# Side-chain changes in an antibody Fv against 4a-hydroxytetrahydrobiopterin dehydratase

The target was 4a-hydroxytetrahydrobiopterin dehydratase from Bacteroidota: MYWNKEEEKISKEFTFKNFKEALNFVNQVGELAEAMNHHPDILLHDYKKVTISLTSHDKGHVTDRDHQLASKIDALV

Starting Fv, numbered sequentially along each chain: VH: EVQLQQSGAELVKPGASVKLSCKASGYTSSMSLMHWVKQRPGRGLEWIGRIITKFGTTKYNEKFKSKATLTVDKPSSTAYMQLSSLTSEDSAVYYCARLYLSMDLAMMYWGQGTTLTVSS VL: QAVVTQESALTTSPGETVTLTCRSSTGAIRASHLLNWVQEKPDHLFTGLIGGTSNRNPGVPARFSGSLIGNKAALTITGAQTEDEAIYFCALQINAFLVFGGGTKLTVL

In silico complex, binder last:
């Protein structure tokens, strides 16, 4: 599954076995976001799905930092 | 300064199990992936799997799924790899390699390797 | 199955500039990718050199640099020294999997 490209952001939906695994992934993304000082939008929905959205708010568009965080998030699954 | 210290050389018999260790010291961020790698002469490097140290979650190379088990002991900052049902094909040098993720960085640090010899 | 390809061997001389390359079967290597360059010296001494595609690890000599050239990642040694004789691996993170290139043996004569 690739990150979906839109004009102002990239996003990807991840599906897990259950709510606990989805929540664990959210916490992992949170730790990574803190380590990078770069924070995505995170939506846990449908009890086992997580949608991650990335953009650089100070620039109003996707930057290399967004792609770097996306690559690091992909390494978690 | 990040350092990885691996357990000493092992000489074991076929059919046995062994547990190799990798202790991290120095600066440790909350987000790191501990990879395990096999090296045999002339065969390059084979990725065995990785464990996300803070969360204990694992991912394995399919080739090693029934051979290797990765765990961590968070209080001691030590990662372990257990290898089961040993054969001569398991004789190799095994490395832990930490992918340290901080800020915009993705840096890899290596242990010194542990030599495993499986001999009857 | 992703394959990472490197030159099998390169020869250079002290003081020369040499460039090692790394190509992925999954497509062009980009600045956002988690690619590392690693040096192996005798007695199984592995040292991380470059993280990401271009960031030197602490303590790595400035003569080592990482870059992108076309679809490939490149490790350049500007002013090679005899102690740089080693095997160099690139390691590319593809999702949760870590894929190693075959390694380039660099000879410095």

All structures were predicted, and every binding outcome was computed from them rather than measured.

## 1. Light Asn95→Ile

Light Asn95→Ile was expected to give a stronger binder and became the template. Asparagine had only grazed target Asp74 and Ala75, whereas isoleucine packed against Asp74, perhaps helped by its larger nonpolar surface. Elsewhere, heavy Arg50 gained a hydrogen bond to the target's Val77 backbone, and heavy Thr57 one to target Asn24.

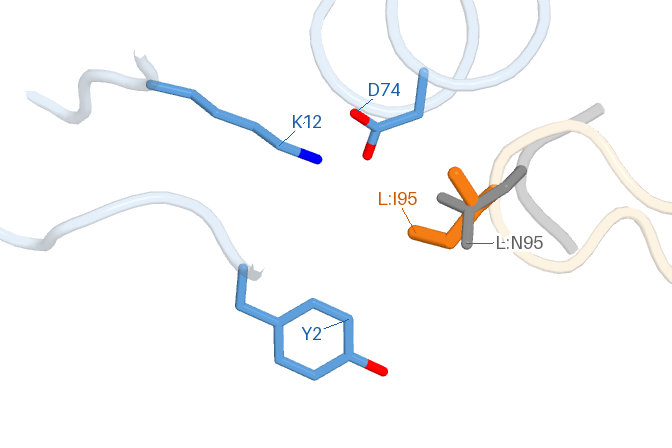
Light Asn95→Ile, with the old side chain gray, the new one orange, and target Tyr2, Lys12 and Asp74 blue. These views use one predicted model apiece and draw its polar contacts as dashes; the text counts only contacts that most of the models share.

## 2. Heavy Leu33→Gln

With heavy Leu33→Gln, a far weaker binder was expected. Leucine had brushed target Ala75 and Leu76; glutamine hydrogen-bonded to the Ala75 backbone, which may not have repaid burying a polar amide. Heavy Phe55 also shifted from target Asn27 and Glu31 to Asn24.

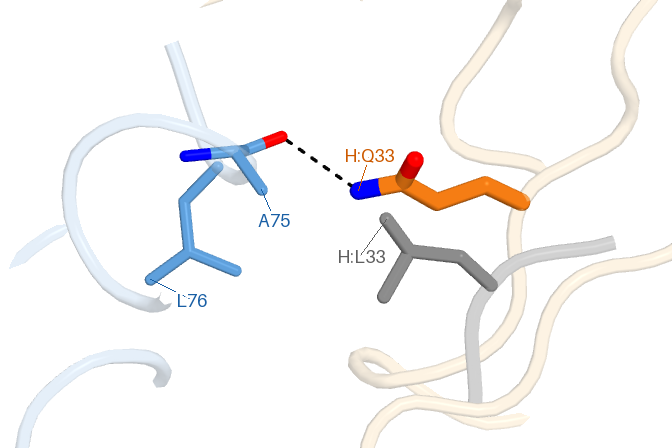
Heavy Leu33→Gln beside target Ala75 and Leu76.

## 3. Light His33→Tyr

The light His33→Tyr variant was expected to be a weaker binder than the template. Histidine had skimmed target Ser71, while tyrosine made no lasting contact. Heavy Thr57 lost its bond to target Asn24, but the local contacts explained little.

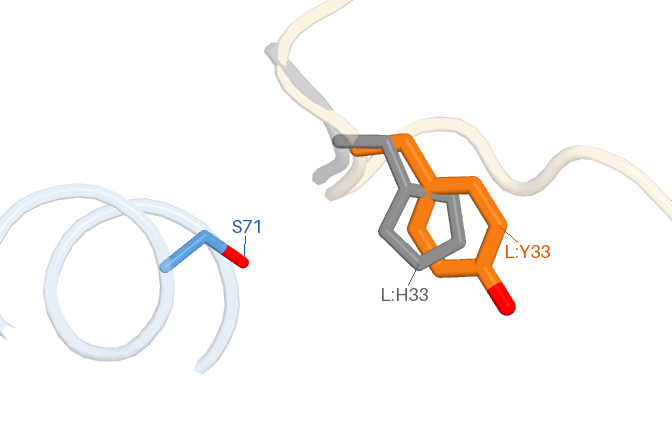
Light His33→Tyr with target Ser71.

## 4. Light Ala96→Asn

Light Ala96→Asn left expected binding about the same and was not kept. Asparagine retained alanine's packing against target Val77 and added a hydrogen bond to its backbone, possibly just replacing one made to water.

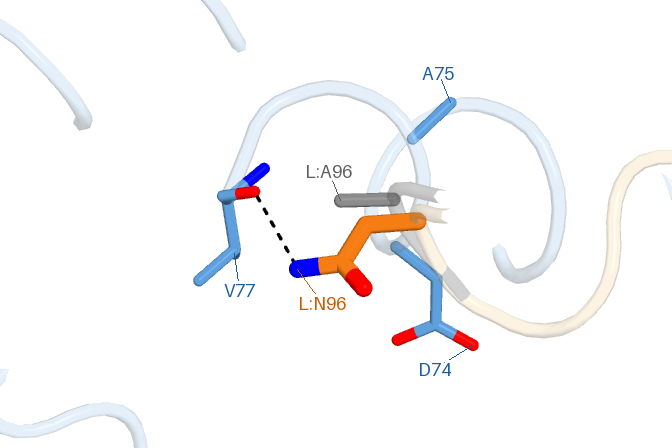
Light Ala96→Asn near target Asp74, Ala75 and Val77.

## 5. Light Leu34→Phe

Light Leu34→Phe was expected to make a much weaker binder. Both side chains lay against target Ser71 and Lys72, and only the bond from heavy Thr57 to target Asn24 disappeared. The rigid ring may have fitted poorly, though the contacts did not show this.

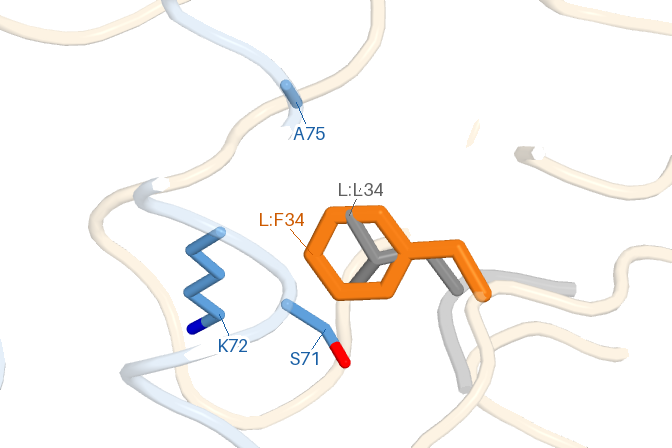
Light Leu34→Phe with target Ser71, Lys72 and Ala75.

## 6. Heavy Leu101→Gln

After heavy Leu101→Gln, the Fv was expected to be a far weaker binder. Glutamine kept leucine's contacts with target Leu32 and Lys72, while heavy Thr57 again let go of target Asn24. A leucine and a lysine's hydrocarbon stem offer a greasy surface, which probably suited the amide poorly.

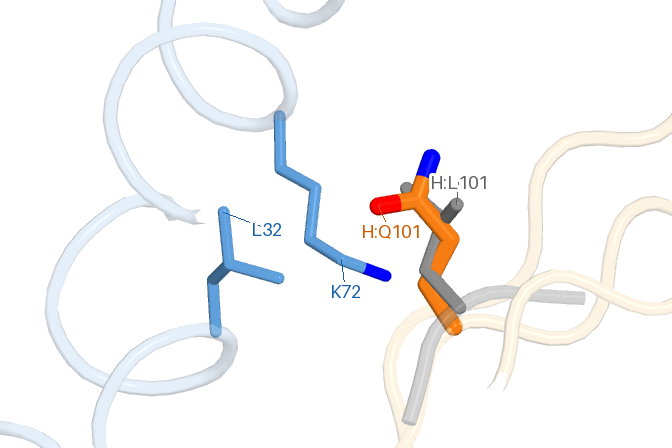
Heavy Leu101→Gln beside target Leu32 and Lys72.

## 7. Heavy Arg50→Leu, heavy Phe55→Asn, light Ile95→Arg

Together, heavy Arg50→Leu, heavy Phe55→Asn and light Ile95→Arg were expected to yield a weaker binder. Leucine could not replace arginine's hydrogen bonds to the target backbone at Ala75, Leu76 and Val77. Heavy Asn55 merely grazed target Gln28, where the ring had covered Asn27, Gln28 and Glu31, and light Arg95 left target Asp74 to brush Tyr2. New bonds from heavy Lys59 to the target backbone apparently did not compensate; no single change could be blamed.

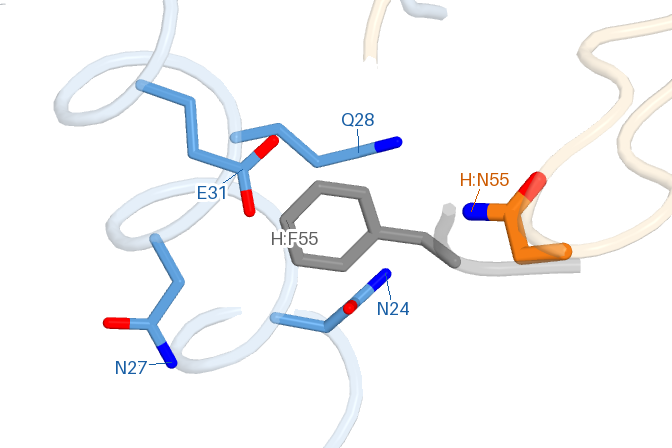
Heavy Phe55→Asn with target Asn24, Asn27, Gln28 and Glu31.

## 8. Heavy Leu33→Tyr

For heavy Leu33→Tyr, the expectation was a far weaker binder. The complex could not be modelled reliably, so nothing could be compared with leucine's faint contact with target Ala75 and Leu76. Alongside the glutamine result, this suggested a preference for a moderately sized nonpolar side chain.

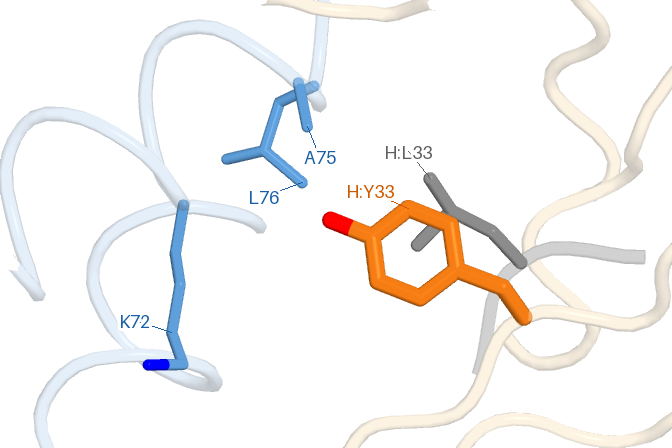
Heavy Leu33→Tyr with target Lys72, Ala75 and Leu76.

## 9. Light Leu34→Lys

Light Leu34→Lys was expected to produce a much weaker binder, and its position on the target was uncertain. A positive charge may have been unwelcome where leucine had rested against target Ser71 and the likewise positive Lys72.

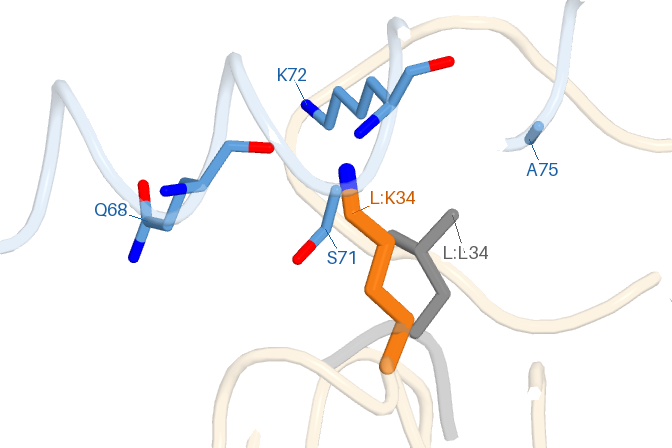
Light Leu34→Lys laid onto the template's pose, with target Gln68, Ser71, Lys72 and Ala75.

## 10. Heavy Arg50→Lys, heavy Leu101→Glu, light Leu34→Ala

The variant combining heavy Arg50→Lys, heavy Leu101→Glu and light Leu34→Ala was expected to be a far weaker binder. No dependable structure emerged. Plausible causes included losing arginine's multiple bonds to the target backbone, placing charge beside target Leu32, and shrinking the side chain against target Ser71 and Lys72.

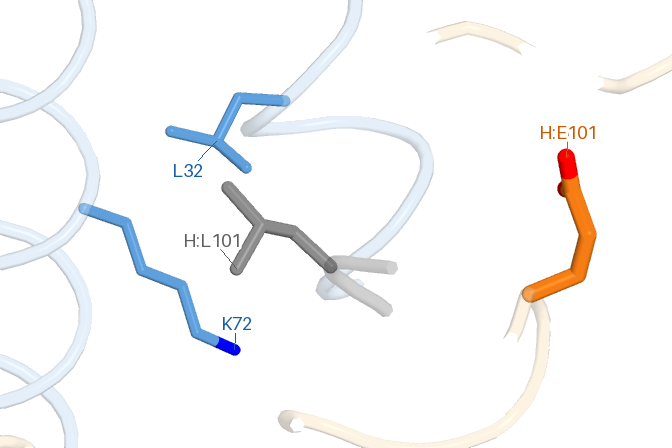
Heavy Leu101→Glu laid onto the template's pose, with target Leu32 and Lys72.

## 11. Heavy Lys54→Arg

With heavy Lys54→Arg, the Fv was expected to be about as strong a binder, and the template kept lysine. Both residues packed against target Glu31 and formed a salt bridge with it, suggesting that either positive group served.

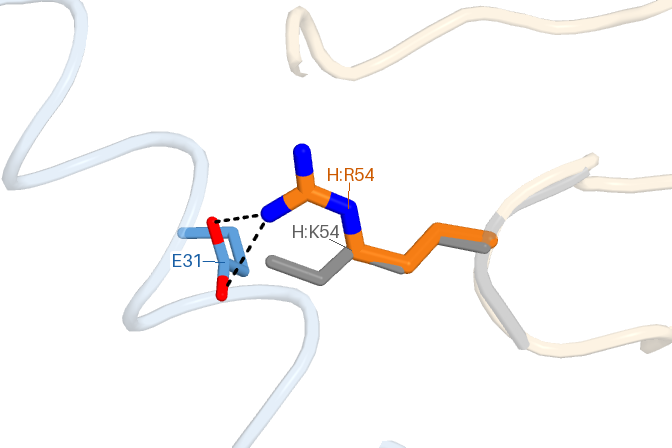
Heavy Lys54→Arg beside target Glu31.

## 12. Heavy Thr57→Asp

Heavy Thr57→Asp was expected to make a stronger binder and joined light Ile95 in the template. Like threonine, aspartate hydrogen-bonded to target Asn24 and Gln28, and its charged carboxylate may have been a better acceptor for those amides. The predicted gain came despite heavy Arg50 losing its bond to the target's Val77 backbone.

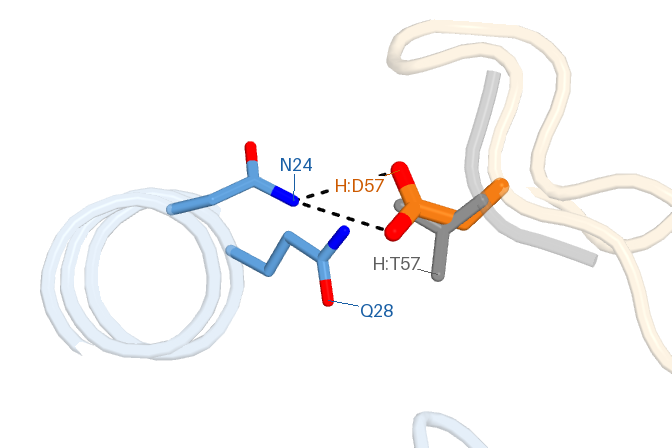
Heavy Thr57→Asp with target Asn24 and Gln28.

## 13. Heavy Leu101→Val, heavy Leu105→Ile, light Ile95→Val

From heavy Leu101→Val, heavy Leu105→Ile and light Ile95→Val, a much weaker binder was expected. Its placement was too uncertain to assign contacts. The shorter valines may have fallen short of target Leu32 and Lys72 from heavy 101, or Asp74 from light 95. Heavy Leu105 had only skimmed target Lys72, but could have shaped the loop.

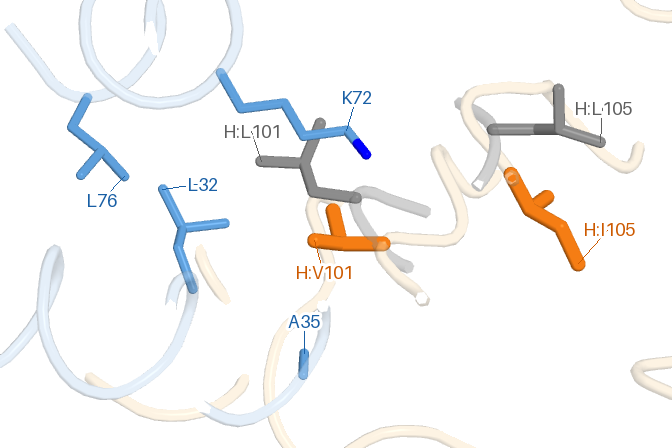
Heavy Leu101→Val and Leu105→Ile with target Leu32, Ala35, Lys72 and Leu76.

## 14. Heavy Phe55→Lys

The heavy Phe55→Lys variant was expected to be a far weaker binder. Lysine still met target Gln28 and bonded to the Leu76 backbone, but gave up the ring's packing against Asn27 and Glu31. Heavy Arg50 and Asp57 lost bonds to target Leu76 and Asn24, respectively, suggesting that the flat ring had helped seat this loop on the helix.

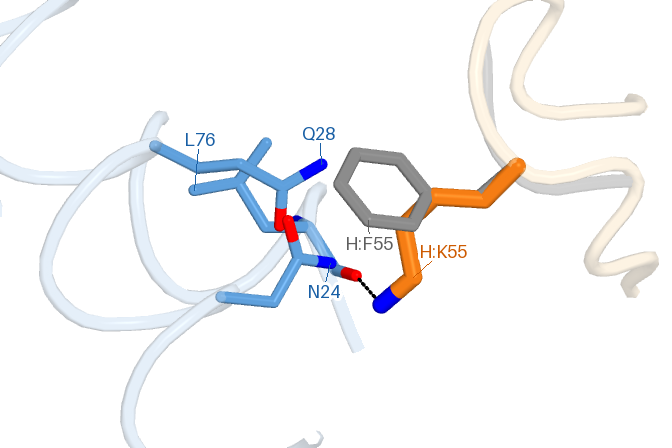
Heavy Phe55→Lys, with the template laid onto the new pose, near target Asn24, Gln28 and Leu76.

## 15. Heavy Met103→Val, light Arg30→Asp, light Leu34→Trp

Combining heavy Met103→Val, light Arg30→Asp and light Leu34→Trp was expected to give a much weaker binder. Heavy 103 lost its packing against target Met36 and its backbone bond to Lys72, while light 30 had no stable contact before or after. Tryptophan still met target Ser71 and Lys72, but light Ser32 and Ile95 lost their packing. Crowding by the large ring was one possible cause.

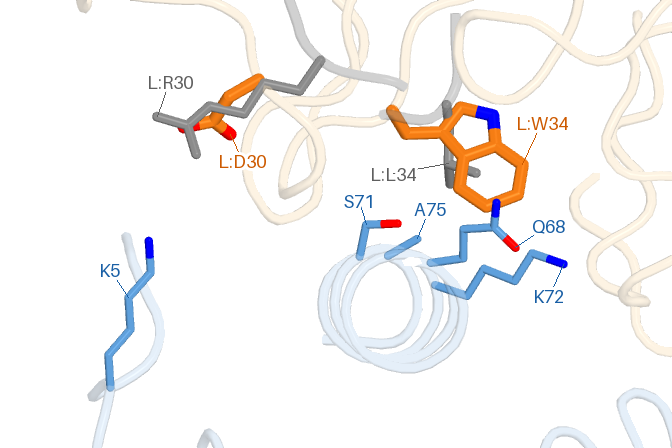
Light Leu34→Trp and Arg30→Asp with target Lys5, Gln68, Ser71, Lys72 and Ala75.

## 16. Heavy Arg50→Met, heavy Leu105→Asp, light Ala96→Leu

With heavy Arg50→Met, heavy Leu105→Asp and light Ala96→Leu, a far weaker binder was expected, and no trustworthy arrangement was found. Methionine could not have donated arginine's bonds to the target's Ala75 and Leu76 backbone. The other two positions had made only glancing contacts, though their new charge and bulk may also have mattered.

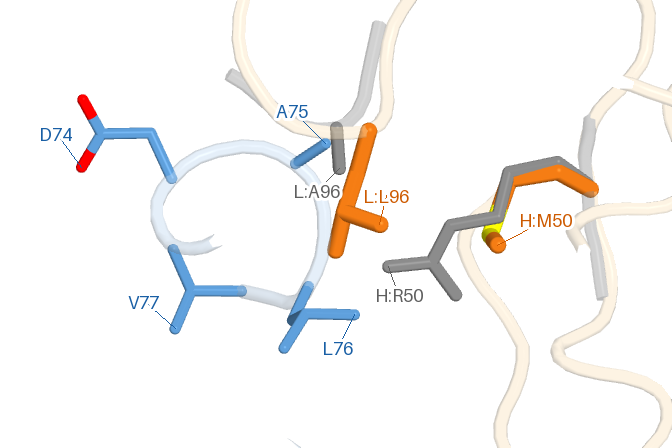
Light Ala96→Leu and heavy Arg50→Met laid onto the template's pose, with target Asp74, Ala75, Leu76 and Val77.

## 17. Light Ser32→Val

Light Ser32→Val was expected to leave a much weaker binder. Its backbone hydrogen bond to target Ser71 survived, but packing against His67 and Gln68 vanished. Branched valine perhaps could not sit as close to the helix as serine.

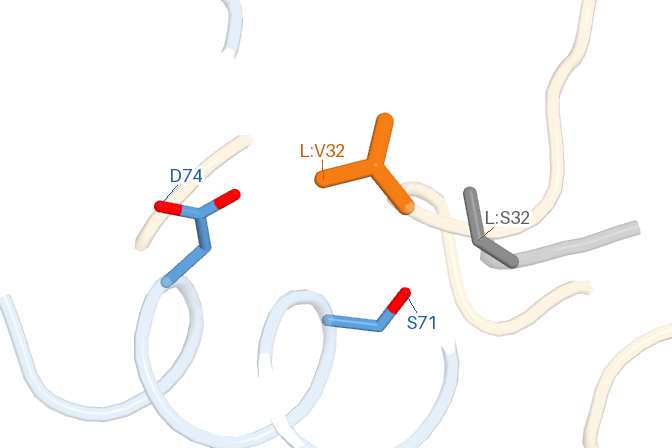
Light Ser32→Val, with the template laid onto the new pose, near target Ser71 and Asp74.

## 18. Heavy Tyr100→Asp, heavy Met103→Ser, light Ile95→Trp

The variant with heavy Tyr100→Asp, heavy Met103→Ser and light Ile95→Trp was expected to be a stronger binder and became the template. Tryptophan kept the contact with target Asp74 and also reached Met1. Serine gave up target Met36 but retained the backbone bond to Lys72, and neither residue at heavy 100 steadily touched the target. The broad ring may have helped, but its contribution was not isolated.

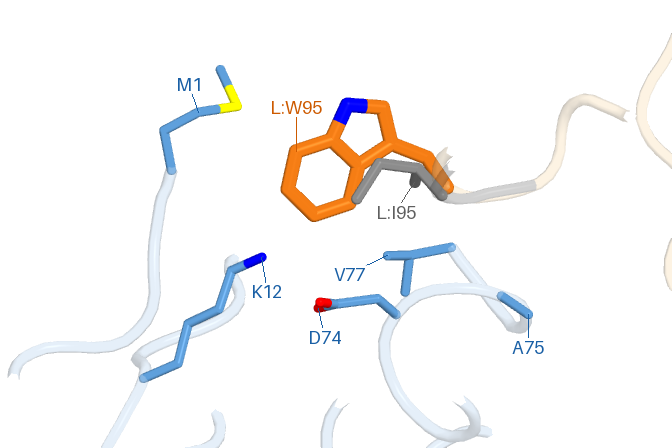
Light Ile95→Trp with target Met1, Lys12, Asp74, Ala75 and Val77.

## What the predictions favored

The best design carried heavy Thr57→Asp, Tyr100→Asp and Met103→Ser with light Asn95→Trp, and was expected to be a far stronger binder than the start.

Its sequence was: VH: EVQLQQSGAELVKPGASVKLSCKASGYTSSMSLMHWVKQRPGRGLEWIGRIITKFGDTKYNEKFKSKATLTVDKPSSTAYMQLSSLTSEDSAVYYCARLDLSSDLAMMYWGQGTTLTVSS VL: QAVVTQESALTTSPGETVTLTCRSSTGAIRASHLLNWVQEKPDHLFTGLIGGTSNRNPGVPARFSGSLIGNKAALTITGAQTEDEAIYFCALQIWAFLVFGGGTKLTVL

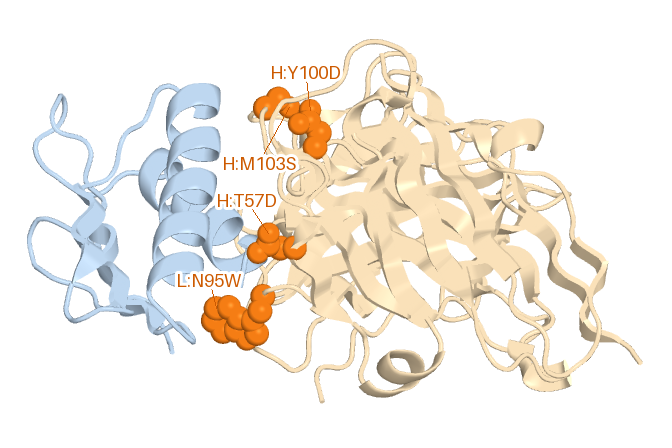
The final complex, with the target pale blue, the binder pale orange, and side chains differing from the start as orange spheres.

Along the target helix spanning Asn24 to Leu32, the predictions favored aspartate at heavy 57, an aromatic ring at heavy 55 and leucine at heavy 101, with either lysine or arginine at heavy 54. From target His67 to Leu76, they favored small serine at light 32, leucine at light 34, a sizeable nonpolar residue at light 95, and probably backbone-bonding arginine at heavy 50, which was changed only in combinations. Packing by heavy Met31, heavy Ile52 and light Gln93, and the salt bridge from heavy Asp104 to target Arg65, went untested.

The predictions disfavored glutamine or tyrosine at heavy 33, polarity at heavy 101, lysine at heavy 55, rings or positive charge at light 34, valine at light 32 and tyrosine at light 33. Overall, they favored keeping well-fitted nonpolar side chains over trading them for a new hydrogen bond.